# Designing a minibinder against a Frischella perrara adhesin-like protein

A tyrosine sits on a strand of the target, two places from a phenylalanine, in a site that also includes loops rich in acidic side chains. The target is the surface-adhesin protein E-like domain-containing protein of Frischella perrara, and the binder is a 75-residue minibinder. All structures and binding effects described here are inferred by computation, and none has been measured.

Target sequence: MKIIISSVVIMLYLLSSTSHATLKITPPLTYEKLEFIGKNNTTDIYIIKGSESLYNNNPDLRQVSILFNELEPFELGEDNILVSSQINTYVISCKLPEFLAYEAYLYEDNFGKGKVVYAFQSDDWQTMIEQENILTTIKEILCEKDISTFN

Starting binder sequence: SLYERLMELLEEAKENPDDAELAEEIYNVQKAVLKELLENGDDDLYNKAQKAYLKGMGKYQMKHGMVSDLVPIPL

Folding the sequences together gives this model.
Amino acid sequence: MKIIISSVVIMLYLLSSTSHATLKITPPLTYEKLEFIGKNNTTDIYIIKGSESLYNNNPDLRQVSILFNELEPFELGEDNILVSSQINTYVISCKLPEFLAYEAYLYEDNFGKGKVVYAFQSDDWQTMIEQENILTTIKEILCEKDISTFN
Amino acid sequence: SLYERLMELLEEAKENPDDAELAEEIYNVQKAVLKELLENGDDDLYNKAQKAYLKGMGKYQMKHGMVSDLVPIPL
């Protein structure tokens, strides 16, 4: 049976049953690894330098991790769990108008610090809507970079 | 609006915590709301809807074993 497995279910299961065997732990970020690329009303937005890679070794599919640093924490669920930052990994197609929001990690502290309180993963490709926003900014940055900068 | 419908469904879920069909409807409406708001370019309302999804998600989806294939992304 071939099923597109939602990353939320996998991450929820991992959080409830076996956190050490399958949970990916990212190293703490340092401020010099962050490149500010914009903001919205609730977050400052950064590229995590050194996170750029080729997805499936395909030079047209460029992967990057983005820090969304919350100006004020928001609640996760109803158990007074607060999220102060998110690290999202995107795969951007430079040839087709599509992208993948591959995974996201939600952190209790700013700047990707503290405990990971939740995580998502998805293999579902989405259409890149041609409208100026953070996603199209990321695409411009990634697709104009020399391929030698990815690994 | 789909956003207003979502809010009504979430209120119904408080009164019907074990209703798996309601949980699935909420999940599908949440995806539709986020897609519509993204397409309309209302980033502020999209970000509010994304955070409302995260606030309601853990209790309802974990209790009913729902699978989410949407990674909520701030804009």

Each candidate is made from the parent, meaning the best design so far, and is compared with it. Changes are always in the binder.

## Candidate 1

Q: The starting design cannot be placed reliably on the target, so its loop residue Val71 has no assignable contacts. Is Val71 to Ile a neutral change as far as predicted binding goes?

A: Yes, about neutral. The placement stays uncertain, and one extra carbon here seems too little to settle it. The starting design remains the parent.

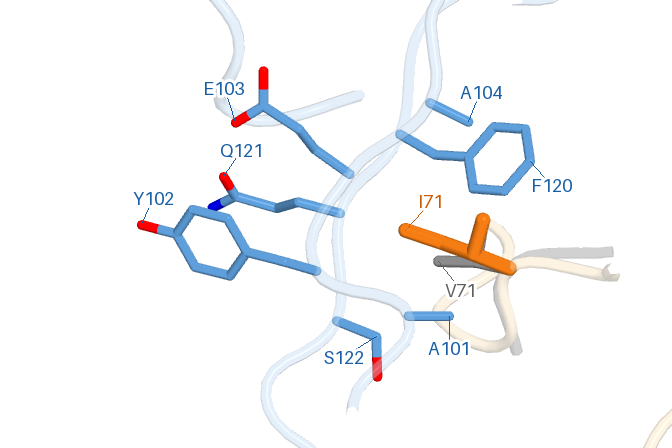
Val71 to Ile, with the old side chain in gray, the new one in orange and target residues, including Ala104 and Phe120, in blue. Here and below, any dashes link polar atoms that lie close in one sampled model; a bond that most other predictions lack is treated as absent in the text.

## Candidate 2

Q: Gln61, in helix 3, likewise has no assignable contacts. Does combining Gln61 to Ile with Val71 to Ile weaken or strengthen the modelled association with the target?

A: It strengthens it greatly. Ile61 rests against target Tyr118, and Ile71 against target Phe120, Gln121 and Ser122. Since Ile71 alone makes little difference, the gain depends on Ile61, probably because its compact nonpolar side chain suits the tyrosine ring. Whether it also needs Ile71 is untested. Both changes carry forward.

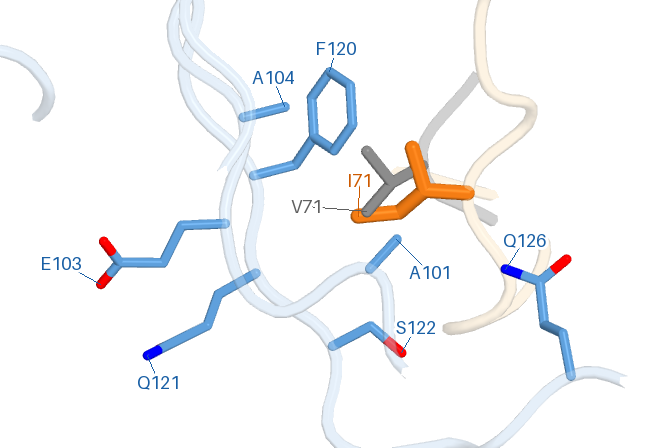
Val71 to Ile, shown with target residues including Phe120, Gln121 and Ser122.

## Candidate 3

Q: Asp43, in helix 3, grazes target Glu132 and Asn133. Does Asp43 to Tyr improve predicted binding, or is it a liability?

A: It improves predicted binding. Tyr43 lies against target Asn133, and the binder shifts. The backbone of binder Pro72 gains hydrogen bonds to target Gln86 and Asn88, binder Met66 meets target Phe120, and binder Asp69 is no longer close to the like charge of target Asp124. The benefit may owe as much to this reseating as to the ring itself. This candidate becomes the parent.

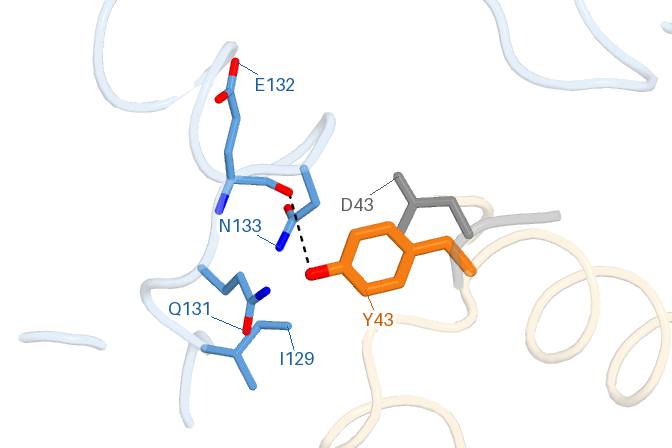
Asp43 to Tyr, shown with target Ile129, Gln131, Glu132 and Asn133.

## Candidate 4

Q: Asp44, in helix 3, touches and hydrogen-bonds to target Asn41, while loop residue Val67 has no consistent partner. Is Asp44 to Leu, together with Val67 to Ile, neutral for computed binding?

A: No, it is detrimental. Leu44 still touches target Asn41, but its side chain cannot hydrogen-bond, and Ile67 finds no partner. Binder Pro72 loses its bond to target Gln86, and binder Asp69 again approaches target Asp124. Lost polar pairing is a plausible cause, though the two changes cannot be judged separately. Neither is kept.

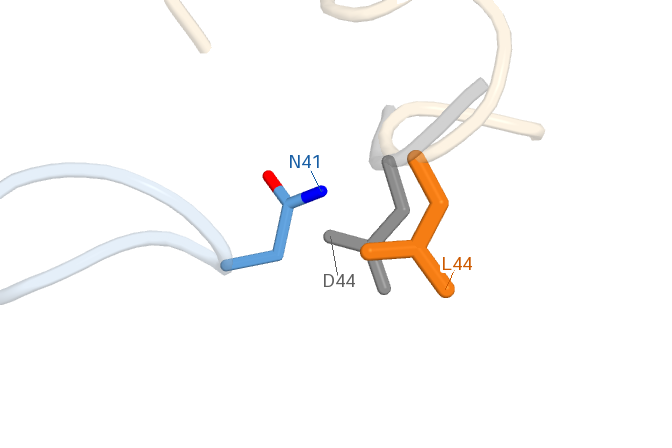
Asp44 to Leu, shown with target Asn41.

## Candidate 5

Q: Lys51, in helix 3, forms a salt bridge with target Glu70, hydrogen-bonds to target Thr42 and leans on target Phe74. Does Lys51 to Val weaken or strengthen the predicted association?

A: It weakens it severely, and the binder can no longer be placed with confidence. Lysine offers a long hydrocarbon stem to the ring and a charged tip to the polar groups. Valine has neither the reach nor the charge, which probably explains the loss. Lys51 stays.

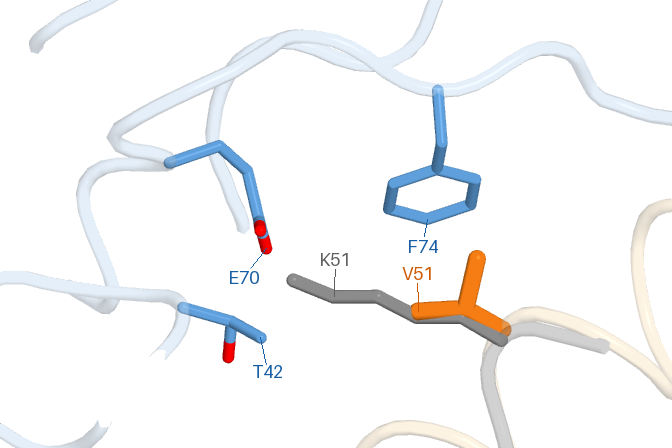
Lys51 to Val, shown with target Thr42, Glu70 and Phe74.

## Candidate 6

Q: Gly56, in helix 3, makes no lasting contact with the target. Is Gly56 to Ala expected to improve binding, or is it a liability?

A: Neither; it is about neutral. Ala56 brushes target Glu78, binder Lys59 gains a salt bridge with target Asp79, and binder Met62 reaches target Ile81, while binder Ile73 leaves target Ala101. Alanine generally suits helices, but neither that nor the added contacts yields a clear advantage. The parent is unchanged.

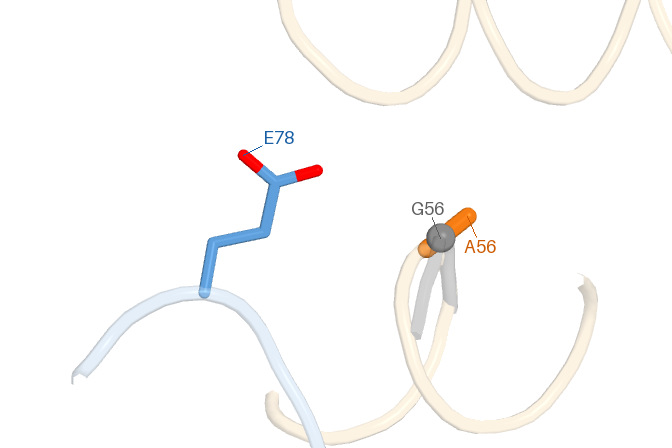
Gly56 to Ala, shown with target Glu78.

## Candidate 7

Q: In helix 3, Lys59 lies against target Glu78, and Tyr60 has no regular target contact. Are Lys59 to Arg and Tyr60 to Arg together neutral for predicted binding?

A: No, they are strongly detrimental. Arg59 only skims target Gly77 and Glu78, and Arg60 finds no partner. The binder shifts, separating its Met62 from target Tyr118 and breaking the bond between its Pro72 and target Gln86. Extra positive charge near an acidic loop is apparently not enough without suitable geometry. Either change could be responsible, and both are dropped.

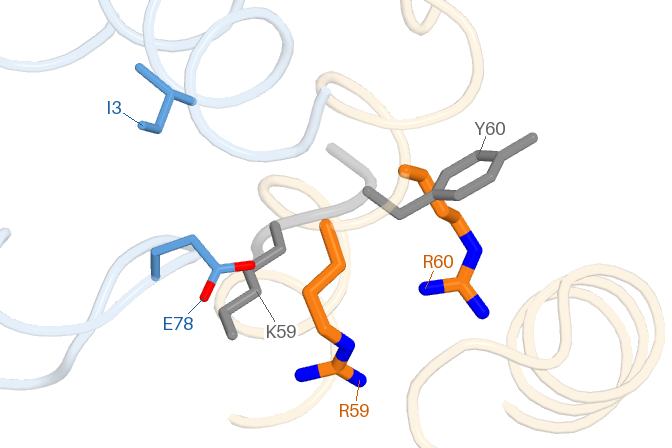
Lys59 to Arg and Tyr60 to Arg, shown with target Ile3 and Glu78.

## Candidate 8

Q: Val67 sits in the loop after helix 3, without a persistent target contact. Does Val67 to Pro weaken or strengthen the modelled association?

A: It strengthens it. Pro67 makes only glancing contact with target Phe120, but binder Ile71 now nestles against target Ala104. Proline restricts the backbone, so it may hold the loop in a shape that presents its neighbours well. Pro67 carries forward.

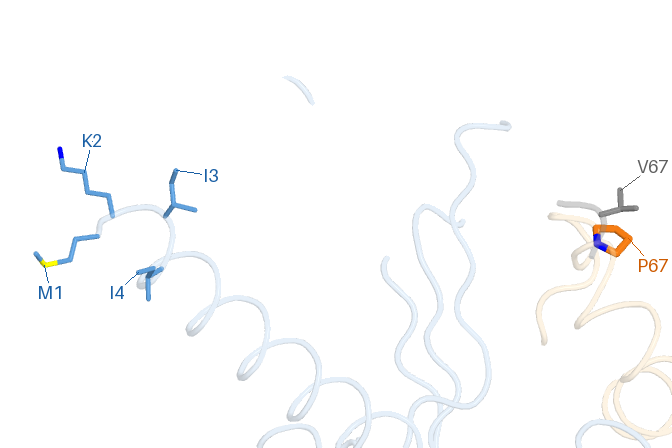
Val67 to Pro, shown with target Met1, Lys2, Ile3 and Ile4.

## Candidate 9

Q: Ile61, in helix 3, rests on target Tyr118. Does Ile61 to Trp improve computed binding, or is it a liability?

A: It is a major liability. Trp61 hardly meets target Tyr118, and binder Ile71 loses target Ala104. Hydrophobic character alone seems insufficient, as the broad indole probably cannot fit where isoleucine does. Ile61 stays.

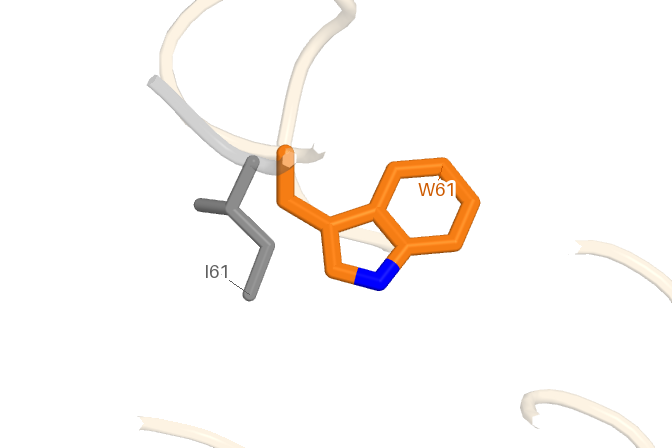
Ile61 to Trp, with the old binder laid onto the new pose.

## Candidate 10

Q: Lys14, in helix 1, lies against target Glu78. Is Lys14 to Leu a neutral change for predicted binding?

A: Yes, roughly neutral. Leu14 keeps the same contact, and binder Met62 gains one with target Ile81. This suggests that the positive charge at position 14 contributes little, despite the nearby acid. The change is not adopted.

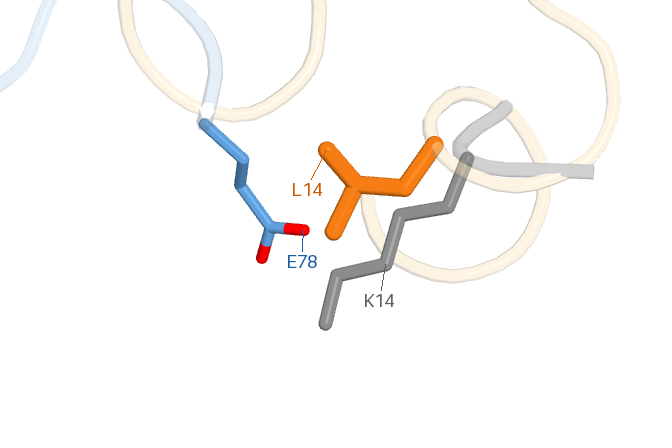
Lys14 to Leu, shown with target Glu78.

## Candidate 11

Q: Loop residue Met66 touches target Tyr118 and makes a backbone hydrogen bond to it. Does Met66 to Leu weaken or strengthen the expected association?

A: It does neither to any clear degree. Leu66 keeps both interactions and also meets target Phe120, while binder Ser68 settles against target Asp124. A backbone bond needs no particular side chain, and either nonpolar residue appears to cover the tyrosine adequately. The parent keeps Met66.

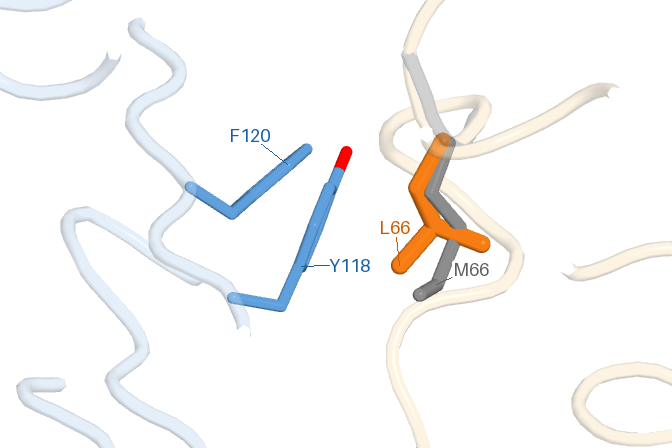
Met66 to Leu, shown with target Tyr118 and Phe120.

## Candidate 12

Q: Loop residue Ser68 touches target Phe120, hydrogen-bonds to target Asp124 and makes a backbone hydrogen bond to target Gln126, which binder Asp69 grazes. Does Ser68 to Ala with Asp69 to Phe improve predicted binding, or is the pair a liability?

A: It is a large liability. Ala68 merely rests on target Asp124, with both hydrogen bonds gone, and Phe69 still only grazes target Gln126. Binder Ile71 loses target Ala104, and binder Pro72 its bond to target Gln86. Removing the hydroxyl may loosen the loop, but the phenylalanine could share the blame. Neither change is kept.

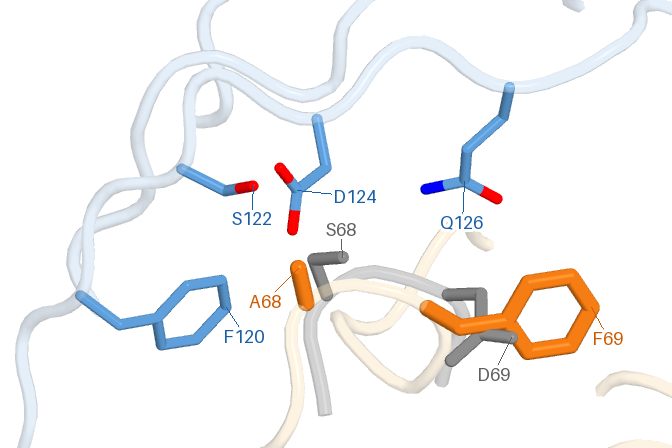
Ser68 to Ala and Asp69 to Phe, shown with target Phe120, Ser122, Asp124 and Gln126.

## Candidate 13

Q: Gly58, in helix 3, lightly touches target Leu76 and Gly77. Is Gly58 to Asp neutral as far as modelled binding goes?

A: No, it is highly detrimental. Asp58 presses on target Gly77 and makes a backbone hydrogen bond to target Tyr118, but the binder shifts. Despite some new contacts, binder Leu54 loses its backbone bond with target Gly77, binder Ile61 leaves target Tyr118, and binder Met62 leaves target Leu76. Glycine probably lets the helix sit close to this target loop, and it stays.

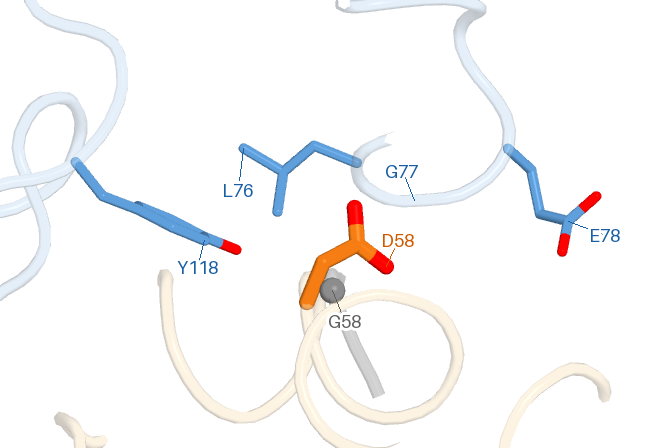
Gly58 to Asp, shown with target Leu76, Gly77, Glu78 and Tyr118.

## Candidate 14

Q: Loop residue Asp69 has only a faint contact with target Gln126. Does Asp69 to Ala weaken or strengthen the predicted association?

A: It weakens it. Ala69 has the same faint contact, so its own interactions do not explain the result. Binder Ile71 loses target Ala104, which may point to an effect on loop shape. Asp69 is retained.

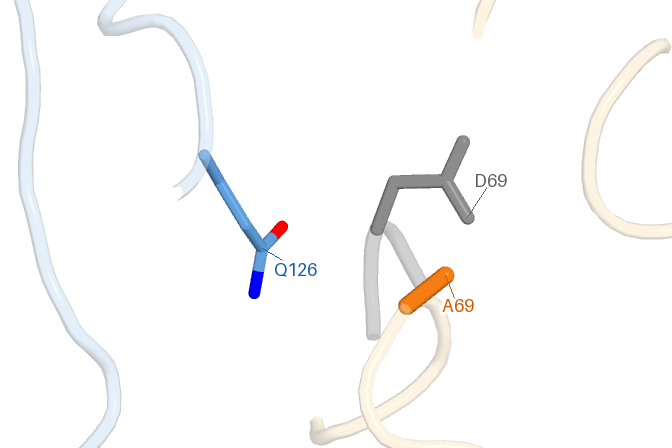
Asp69 to Ala, shown with target Gln126.

## Candidate 15

Q: In helix 3, Lys51 engages target Thr42, Glu70 and Phe74, and Ile61 rests on target Tyr118. Does Lys51 to Glu with Ile61 to Leu improve computed binding, or is the pair a liability?

A: It is a severe liability. Glu51 still touches target Phe74 but puts a negative charge beside target Glu70. Leu61 makes a backbone hydrogen bond to target Tyr118 in place of the earlier packing. Binder Ile71 loses target Ala104, and binder Pro72 its bond to target Gln86. Charge repulsion is a likely contributor, though its share cannot be separated from that of leucine. Both changes are dropped.

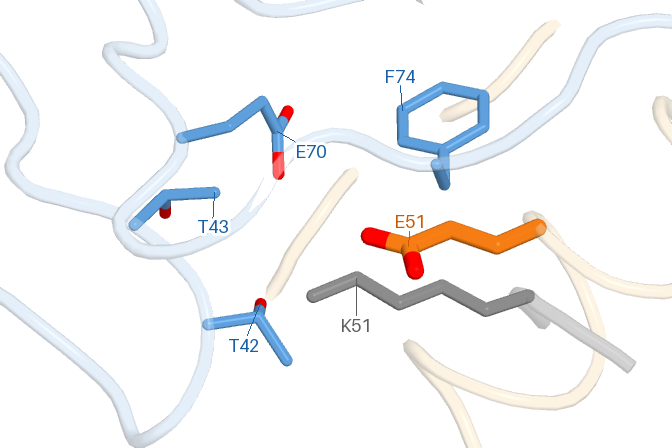
Lys51 to Glu, shown with target Thr42, Thr43, Glu70 and Phe74.

## Candidate 16

Q: The parent's Lys51 links helix 3 to target Thr42, Glu70 and Phe74. Is Lys51 to Gly a neutral change for predicted binding?

A: No, it is very detrimental. Gly51 holds no stable contact, binder Ile71 leaves target Ala104, and binder Pro72 loses its bonds to target Gln86 and Asn88. Glycine may also soften the helix, but the missing long, positive side chain is the likely factor shared with the valine and glutamate variants. Lys51 stays.

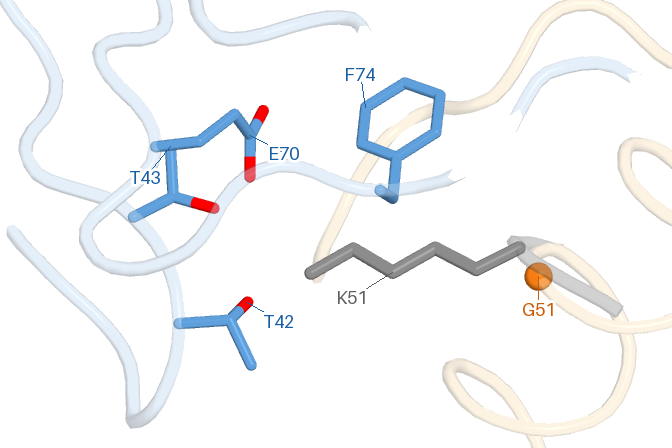
Lys51 to Gly, shown with target Thr42, Thr43, Glu70 and Phe74.

## The resulting design

Candidate 8 is the best overall, with predicted binding far better than that of the start. It carries Asp43 to Tyr, Gln61 to Ile, Val67 to Pro and Val71 to Ile, and its interface is modelled with confidence.

Final binder sequence: SLYERLMELLEEAKENPDDAELAEEIYNVQKAVLKELLENGDYDLYNKAQKAYLKGMGKYIMKHGMPSDLIPIPL

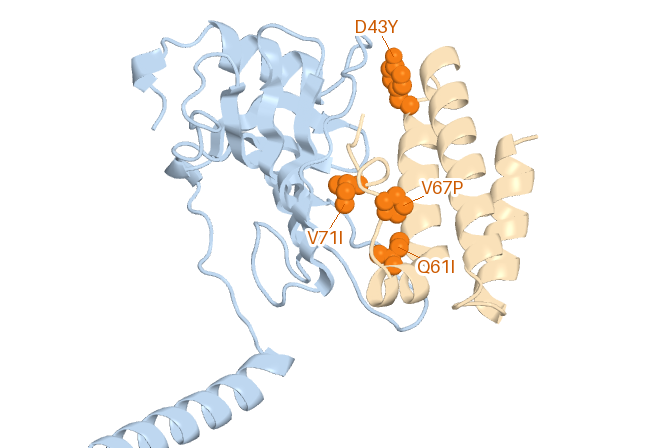
The whole final complex, with the target in pale blue, the binder in pale orange and the side chains that differ from the start as orange spheres.

## What this target wants from a binder

Along helix 3, the predictions favor lysine at 51 to span target Thr42, Glu70 and Phe74, isoleucine at 61 against target Tyr118, and glycine at 58 beside target Leu76 and Gly77. Tyrosine is preferred to aspartate at 43, perhaps for how it seats the binder, and Asp44 supplies a hydrogen bond to target Asn41.

In the binder's last loop, they favor methionine or leucine at 66, proline at 67 and aspartate at 69. The best model also has binder Ser68 bonded to target Asp124, binder Ile71 on target Ala104 and Phe120, and the backbone of binder Pro72 bonded to target Gln86 and Asn88. Binder Leu38, Leu54, Met62, Ile73 and Pro74 add nonpolar packing, and binder Lys55 pairs with target Glu75, although no candidate varies these residues.

The predictions argue against a short or acidic residue at 51, tryptophan at 61 and aspartate at 58. The paired changes at 44 and 67, 59 and 60, and 68 and 69 are also disfavored. Many poorer candidates disturb the contacts of binder Ile71 or Pro72 from a distance, so the models favor changes that keep both the helix and the loop seated.